The target is toxin YoeB from the Microgenomates group.

Target sequence: MITLVRSQRFENERKKFVKNSPQRAENLIKSLQRFVGNPRHPGLHIEKLQGSKIWTIRIDLGNRIFFLWINQTTALLIDIGQHDKYRQY

Starting nanobody, numbered sequentially along its chain: DVQLVESGGGLVQPGGSLRLSCAASGRTSDIFAMGWFRQAPGKEREFIGAIDVDLGLLYYAVSEKGRFTISRDNSKNTLYLQMNSLRPEDTAVYYCAAMRESPPVNIARYYDYWGQGTLVTVSS

Backbone model:
């Protein structure tokens, strides 16, 4: 079981991401629930950004959750947005 | 602040089922997550599972064998623990707890509010 800590930035971006989009809200929750239960689930497409401590989880084709490992079982969620947002990291 | 009241504990035979309830009242809008813990005599408090209130994310302890299910009725601010296939080693005081911040949900010291506990006894 992975536990999640949600940063203020993640919370702010999550609310924007799901606003007026039940589909995005559903996809986000499905991705997070998979991650909590099995971080090795192939559908997550977990990827470490080169030269960084930042990891990504795929929500859908264009959108990612950005996170850091605090320890082996705890992830800090830091951002959510389009795939090209990785350029900010 | 927040008050938590557990109910539904009691005596049940091995293999039986029990549903615990935890009614939350007071300033419940500040709650980030709610969880269930248990403590058997002479043992440390054990995390059972939790739910993230806003996202509905469910967390279960690794020791769970799919016997326990957590759910929440948002309209009533009530957390449930459905326990099936009960065994004598499930005998414990069961506590409902709630936290205001987003720390790891499996760590008891981060929970700000605690119920009084409800005793579950599994015995022939």
């Amino acid at each position: 079981m992975i536990t999640l800590v949600r940063s203020q930035r993640f919370e702010n971006e999550r609310k924007k991401f799901v606003k007026n989009s039940p589909q995005r809200a559903e996809n986000l929750i499905k991705s997070l629930q998979r991650f909590v239960g099995n971080p090795r689930h192939p559908g997550l497409h977990i990827e470490k950004l080169q030269g960084s401590k930042i990891w990504t989880i795929r929500i859908d084709l264009g959108n990612r959750i950005f996170f850091l490992w605090i320890n082996q079982t705890t992830a800090l969620l830091i951002d959510i947005g389009q795939h090209d947002k990785y350029r900010q990291y | 602040d927040v008050q938590l009241v557990e109910s539904g504990g009691g005596l049940v035979q091995p293999g039986g089922s029990l549903r615990l309830s935890c009614a939350a009242s007071g300033r419940t809008s500040d709650i980030f997550a709610m969880g269930w813990f248990r403590q058997a005599p002479g043992k440390e408090r054990e995390f059972i599972g939790a739910i993230d209130v806003d996202l509905g994310l469910l967390y279960y302890a690794v020791s769970e064998k799919g016997r326990f299910t957590i759910s929440r009725d948002n309209s009533k601010n009530t957390l449930y623990l459905q326990m099936n296939s009960l065994r004598p080693e499930d005998t414990a005081v069961y506590y409902c707890a709630a936290m205001r911040e987003s720390p790891p949900v499996n760590i008891a010291r981060y929970y700000d509010y605690w119920g009084q506990g409800t005793l579950v006894t599994v015995s022939s």

Every complex described here is a computed model, and every binding outcome is a prediction rather than a measurement.

## Asn106 to Gln

Changing Asn106 to Gln in the binder's CDR3 loop is predicted to weaken binding. Asparagine rests against the target's Met1 and Thr3, while glutamine keeps only Met1. Both carry an amide, so the extra length is the likely problem.

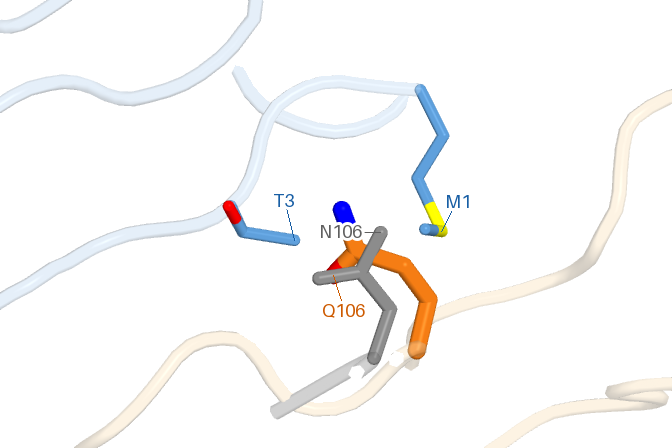
Asn106 to Gln, with the old side chain in gray, the new one in orange, and target Met1 and Thr3 in blue. In every panel, a dashed line is a polar contact in that particular model; some don't hold up in repeat predictions, and the text doesn't count them.

## Asp54 to Tyr

In CDR2, Asp54 to Tyr is predicted to impair binding severely. Aspartate sits near the target's Glu11, another negative charge. Tyrosine removes that repulsion, yet the mutant has no reliable docked position, perhaps because the ring is too bulky.

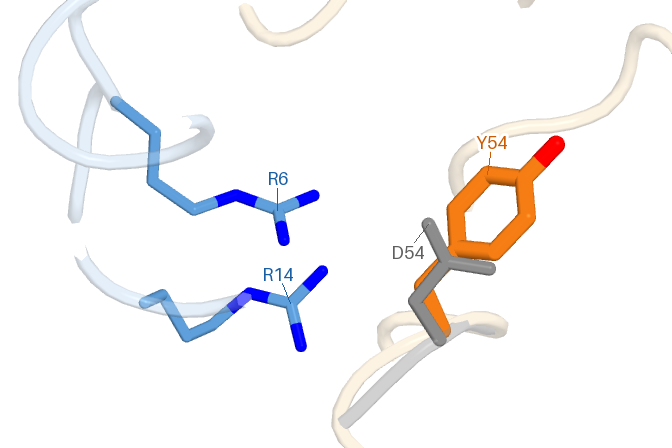
Asp54 to Tyr, with target Arg6 and Arg14.

## Ser102 to Tyr, Val105 to Thr

Together, Ser102 to Tyr and Val105 to Thr in CDR3 are predicted to weaken binding greatly. Ser102 normally hydrogen-bonds to the backbone of target Arg6, and Val105 grazes target Thr3. The mutant's placement is uncertain, and either change could be responsible.

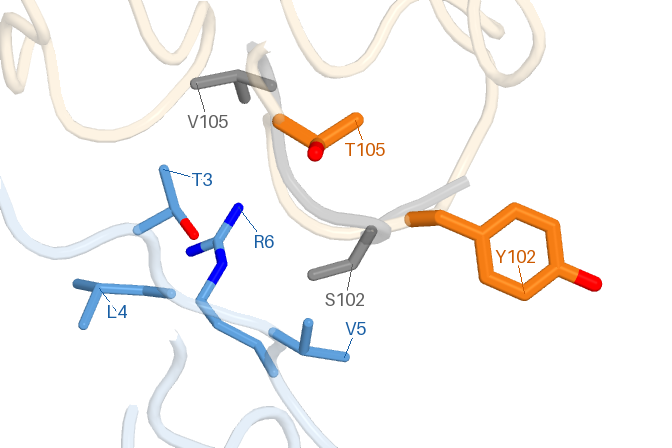
Ser102 to Tyr and Val105 to Thr, overlaid on the earlier pose beside target Thr3 through Arg6.

## Asn106 to Pro

Asn106 to Pro is predicted to impair binding sharply. Asparagine's contacts with target Met1 and Thr3 give way to an unsettled complex. Proline restricts the backbone and may bend CDR3 out of shape.

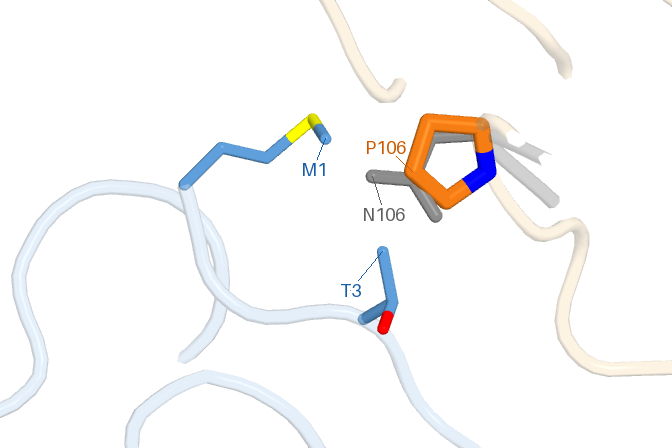
Asn106 to Pro on the earlier pose, with target Met1 and Thr3.

## Asp54 to Gly, Leu58 to Trp

Pairing Asp54 to Gly with Leu58 to Trp in CDR2 is predicted to leave binding about the same. Glycine removes the charge near target Glu11 and only brushes target Arg6. Tryptophan keeps leucine's backbone hydrogen bond to target Gln33. Neither change is carried forward.

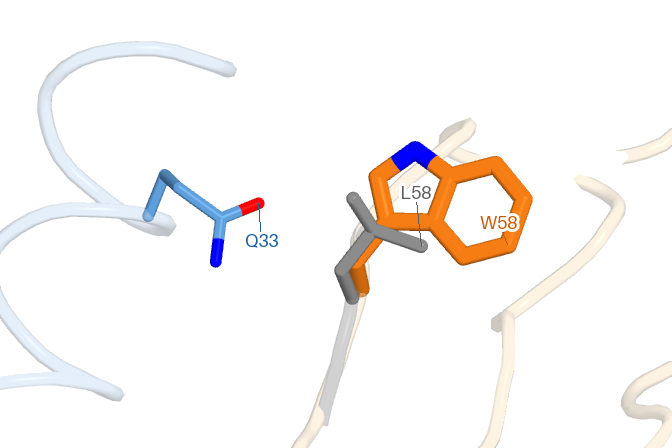
Leu58 to Trp, with target Gln33.

## Leu57 to Asn

The CDR2 change Leu57 to Asn is predicted to weaken binding drastically. Leucine lies against the target's Leu32 and Gln33, whereas the mutant finds no convincing fit. A polar amide is probably a poor partner for this partly oily patch of helix.

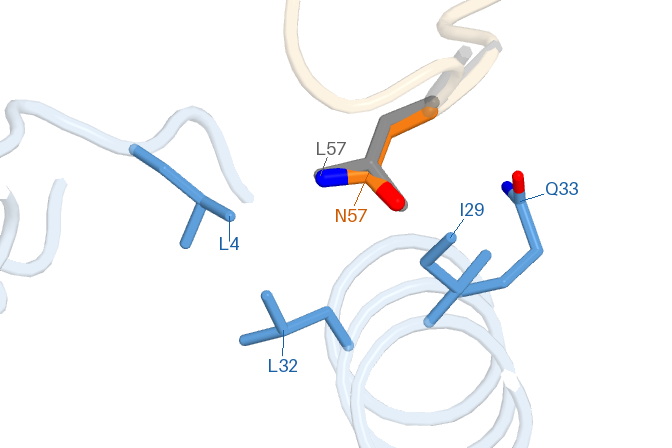
Leu57 to Asn on the earlier pose, with target Leu4, Ile29, Leu32 and Gln33.

## Leu57 to Ile

At the same position, Leu57 to Ile is predicted to improve binding. Isoleucine keeps the contacts with target Leu32 and Gln33 and adds Ile29 on the same helix. It is similarly hydrophobic but branches closer to the backbone, a shape that seems to fit better. This mutant replaces the starting design as the running best.

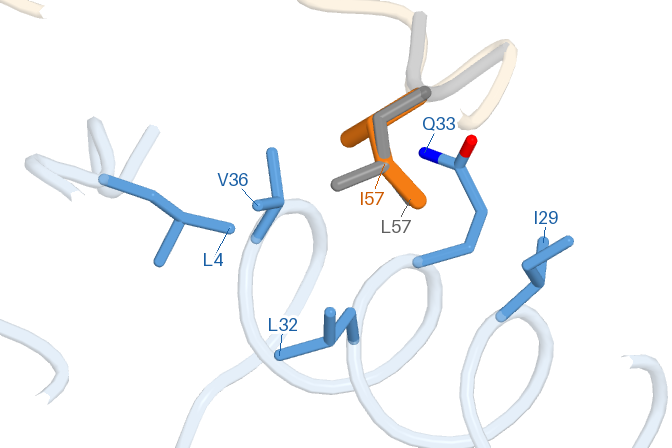
Leu57 to Ile, with target Leu4, Ile29, Leu32, Gln33 and Val36.

## Leu58 to Pro, Pro104 to Thr

Combining Leu58 to Pro with Pro104 to Thr in CDR3 is predicted to impair binding heavily. In the running best, Leu58's backbone bonds to target Gln33 and Pro104 sits against target Val5. The mutant cannot be placed reliably. Adding one proline and removing another could reshape both loops.

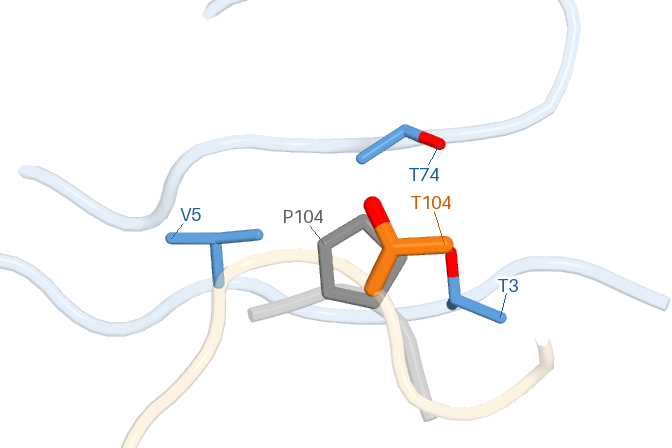
Pro104 to Thr on the earlier pose, with target Thr3, Val5 and Thr74.

## Leu58 to Pro, Ser102 to Gly

Leu58 to Pro with Ser102 to Gly is predicted to weaken binding severely. The original residues hydrogen-bond to target Gln33 and Arg6 respectively, and no clear complex emerges without them. Proline lacks a backbone NH and glycine lacks serine's hydroxyl, so both bonds may be at risk.

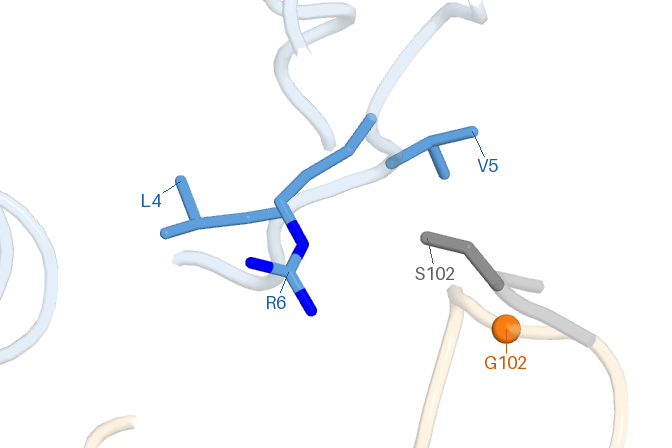
Ser102 to Gly on the earlier pose, with target Leu4, Val5 and Arg6.

## Leu58 to Ser

On its own, Leu58 to Ser is predicted to impair binding. The backbone hydrogen bond to target Gln33 survives, so the contacts do not explain the loss. A larger, hydrophobic side chain may help support CDR2.

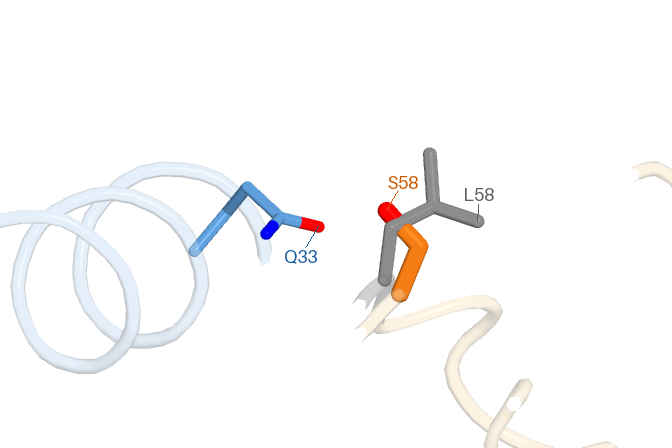
Leu58 to Ser, with target Gln33.

## Ile57 to Ser, Leu58 to His

Changing Ile57 to Ser and Leu58 to His is predicted to weaken binding greatly. The original pair engages target Ile29, Leu32 and Gln33, while the mutant has no dependable fit. A polar residue at 57 recalls the asparagine mutant, though histidine may also contribute.

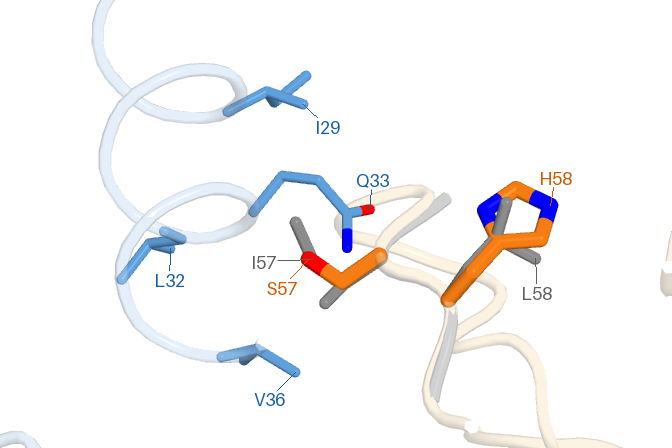
Ile57 to Ser and Leu58 to His on the earlier pose, with target Ile29, Leu32, Gln33 and Val36.

## Leu58 to Pro, Val105 to Gly

Leu58 to Pro alongside Val105 to Gly is predicted to impair binding sharply. The docking becomes uncertain, and with it the bond to target Gln33 and the light touch on target Thr3. Proline at 58 is a recurring suspect, but each of these mutants carries a second change.

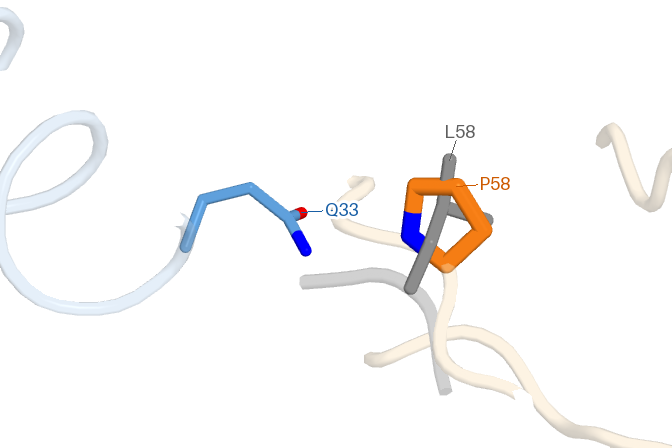
Leu58 to Pro on the earlier pose, with target Gln33.

## Val105 to Ala

Trimming Val105 to Ala is predicted to weaken binding drastically. Both residues only skim target Thr3, so the contacts cannot account for so large an effect. Valine's branched, nonpolar side chain may help hold CDR3 in shape.

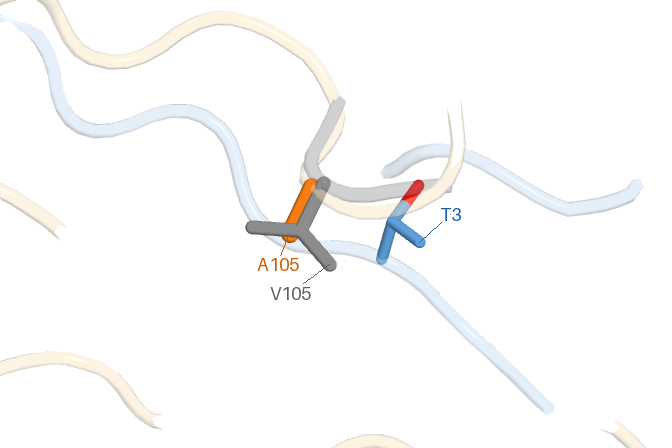
Val105 to Ala, with target Thr3.

## Leu55 to Trp

In CDR2, Leu55 to Trp is predicted to impair binding. Leucine leans on target Arg6 and Arg14, and tryptophan additionally reaches the target's Phe10, Ile29 and Leu32. Binder Asp54 is no longer close to target Glu11, but binder Ile57 loses target Ile29 and Gln33. The big ring appears to gain its contacts at a neighbor's expense.

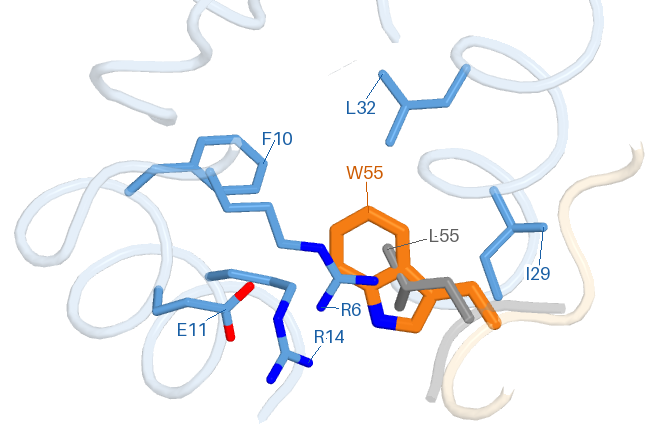
Leu55 to Trp, with target Arg6, Phe10, Glu11, Arg14, Ile29 and Leu32.

## Asp52 to Glu, Tyr59 to His

Two CDR2 changes, Asp52 to Glu and Tyr59 to His, are together predicted to strengthen binding. The longer glutamate retains the salt bridge to target Arg6. Tyrosine lies against target Met1, Thr3 and Val36, whereas histidine keeps Val36 and hydrogen-bonds to the backbone of target Ile2.

Nearby, binder Asp54 gains salt bridges to target Arg6 and Arg14. Better charge pairing and the new hydrogen bond could both help, so neither change gets sole credit. Both join Ile57 in the running best.

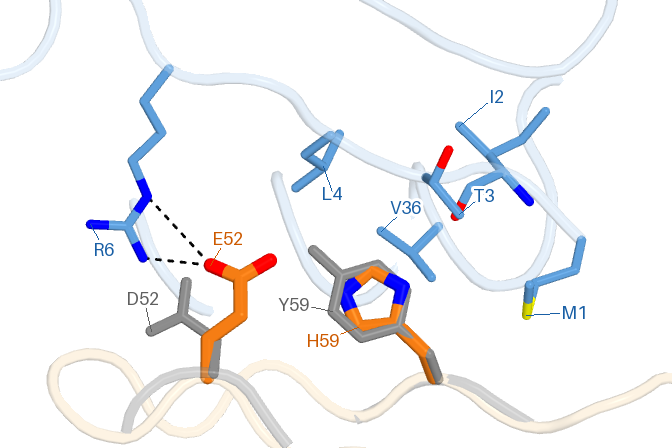
Asp52 to Glu and Tyr59 to His, with target Met1 through Leu4, Arg6 and Val36.

## Tyr110 to His

In CDR3, Tyr110 to His is predicted to improve binding. Neither residue makes lasting contact with the target, so the contacts leave the gain unexplained, although an effect on loop shape is possible. The running best now includes His110.

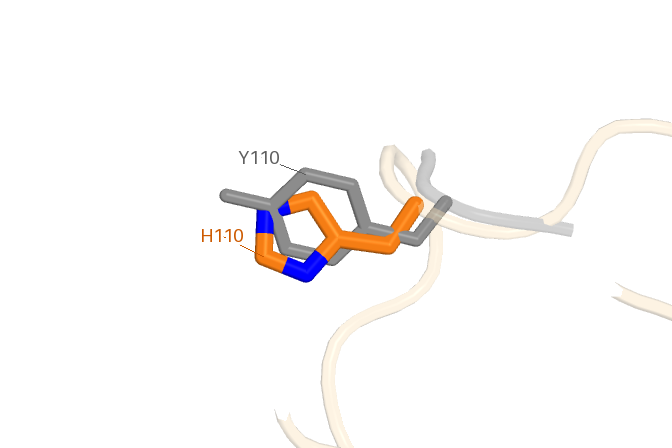
Tyr110 to His, with no target residue close enough to draw.

## Leu58 to Ile, Pro104 to Asp

Leu58 to Ile plus Pro104 to Asp is predicted to weaken binding severely. The original residues contact target Gln33 and Val5 respectively, and the mutant has no well-defined placement. Aspartate would put a charge beside that oily valine, while isoleucine might disturb CDR2. Neither change is kept.

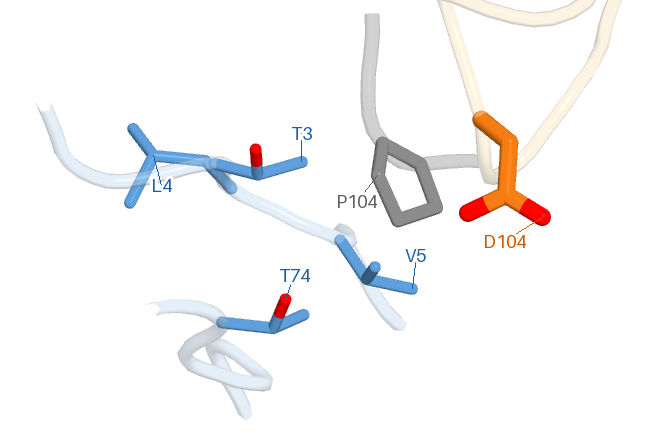
Pro104 to Asp, with target Thr3, Leu4, Val5 and Thr74.

## What this target wants

The best design overall carries Asp52 to Glu, Leu57 to Ile, Tyr59 to His and Tyr110 to His. Together, these changes are predicted to strengthen binding greatly over the starting nanobody.

Final sequence: DVQLVESGGGLVQPGGSLRLSCAASGRTSDIFAMGWFRQAPGKEREFIGAIEVDLGILHYAVSEKGRFTISRDNSKNTLYLQMNSLRPEDTAVYYCAAMRESPPVNIARHYDYWGQGTLVTVSS

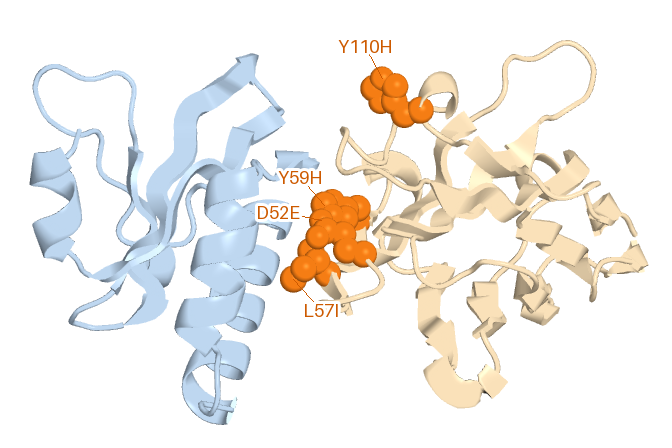
The final complex, with the target in pale blue, the binder in pale orange and the changed side chains as orange spheres.

The predictions favor a CDR2 that combines charge pairing with well-fitted hydrophobic side chains. Acidic Glu52 and Asp54 pair with target Arg6, and Asp54 also reaches target Arg14 despite the nearby target Glu11. Leu55 rests on both arginines and target Ile29, while Ile57 fits against target Ile29, Leu32 and Gln33. Leu58 supplies a backbone hydrogen bond to that glutamine. His59 offers a polar ring that bonds to the backbone of target Ile2 and touches target Leu4 and Val36.

Along the target's first few residues, the models favor compact CDR3 side chains: Ser102 bonding to the backbone of target Arg6, Pro104 on target Val5, and Asn106 on target Met1 and Thr3. Phe32 in CDR1 and Phe47 in the framework add aromatic contacts with target Arg6 and Met1 respectively. The binder's Val105 and His110 are preferred despite little or no direct contact.

In the binder, the predictions argue against bulky rings at 54 or 55, a polar residue at 57, serine and probably proline at 58, alanine at 105, and glutamine or proline at 106. They favor side chains that add contacts while leaving their neighbors' packing intact.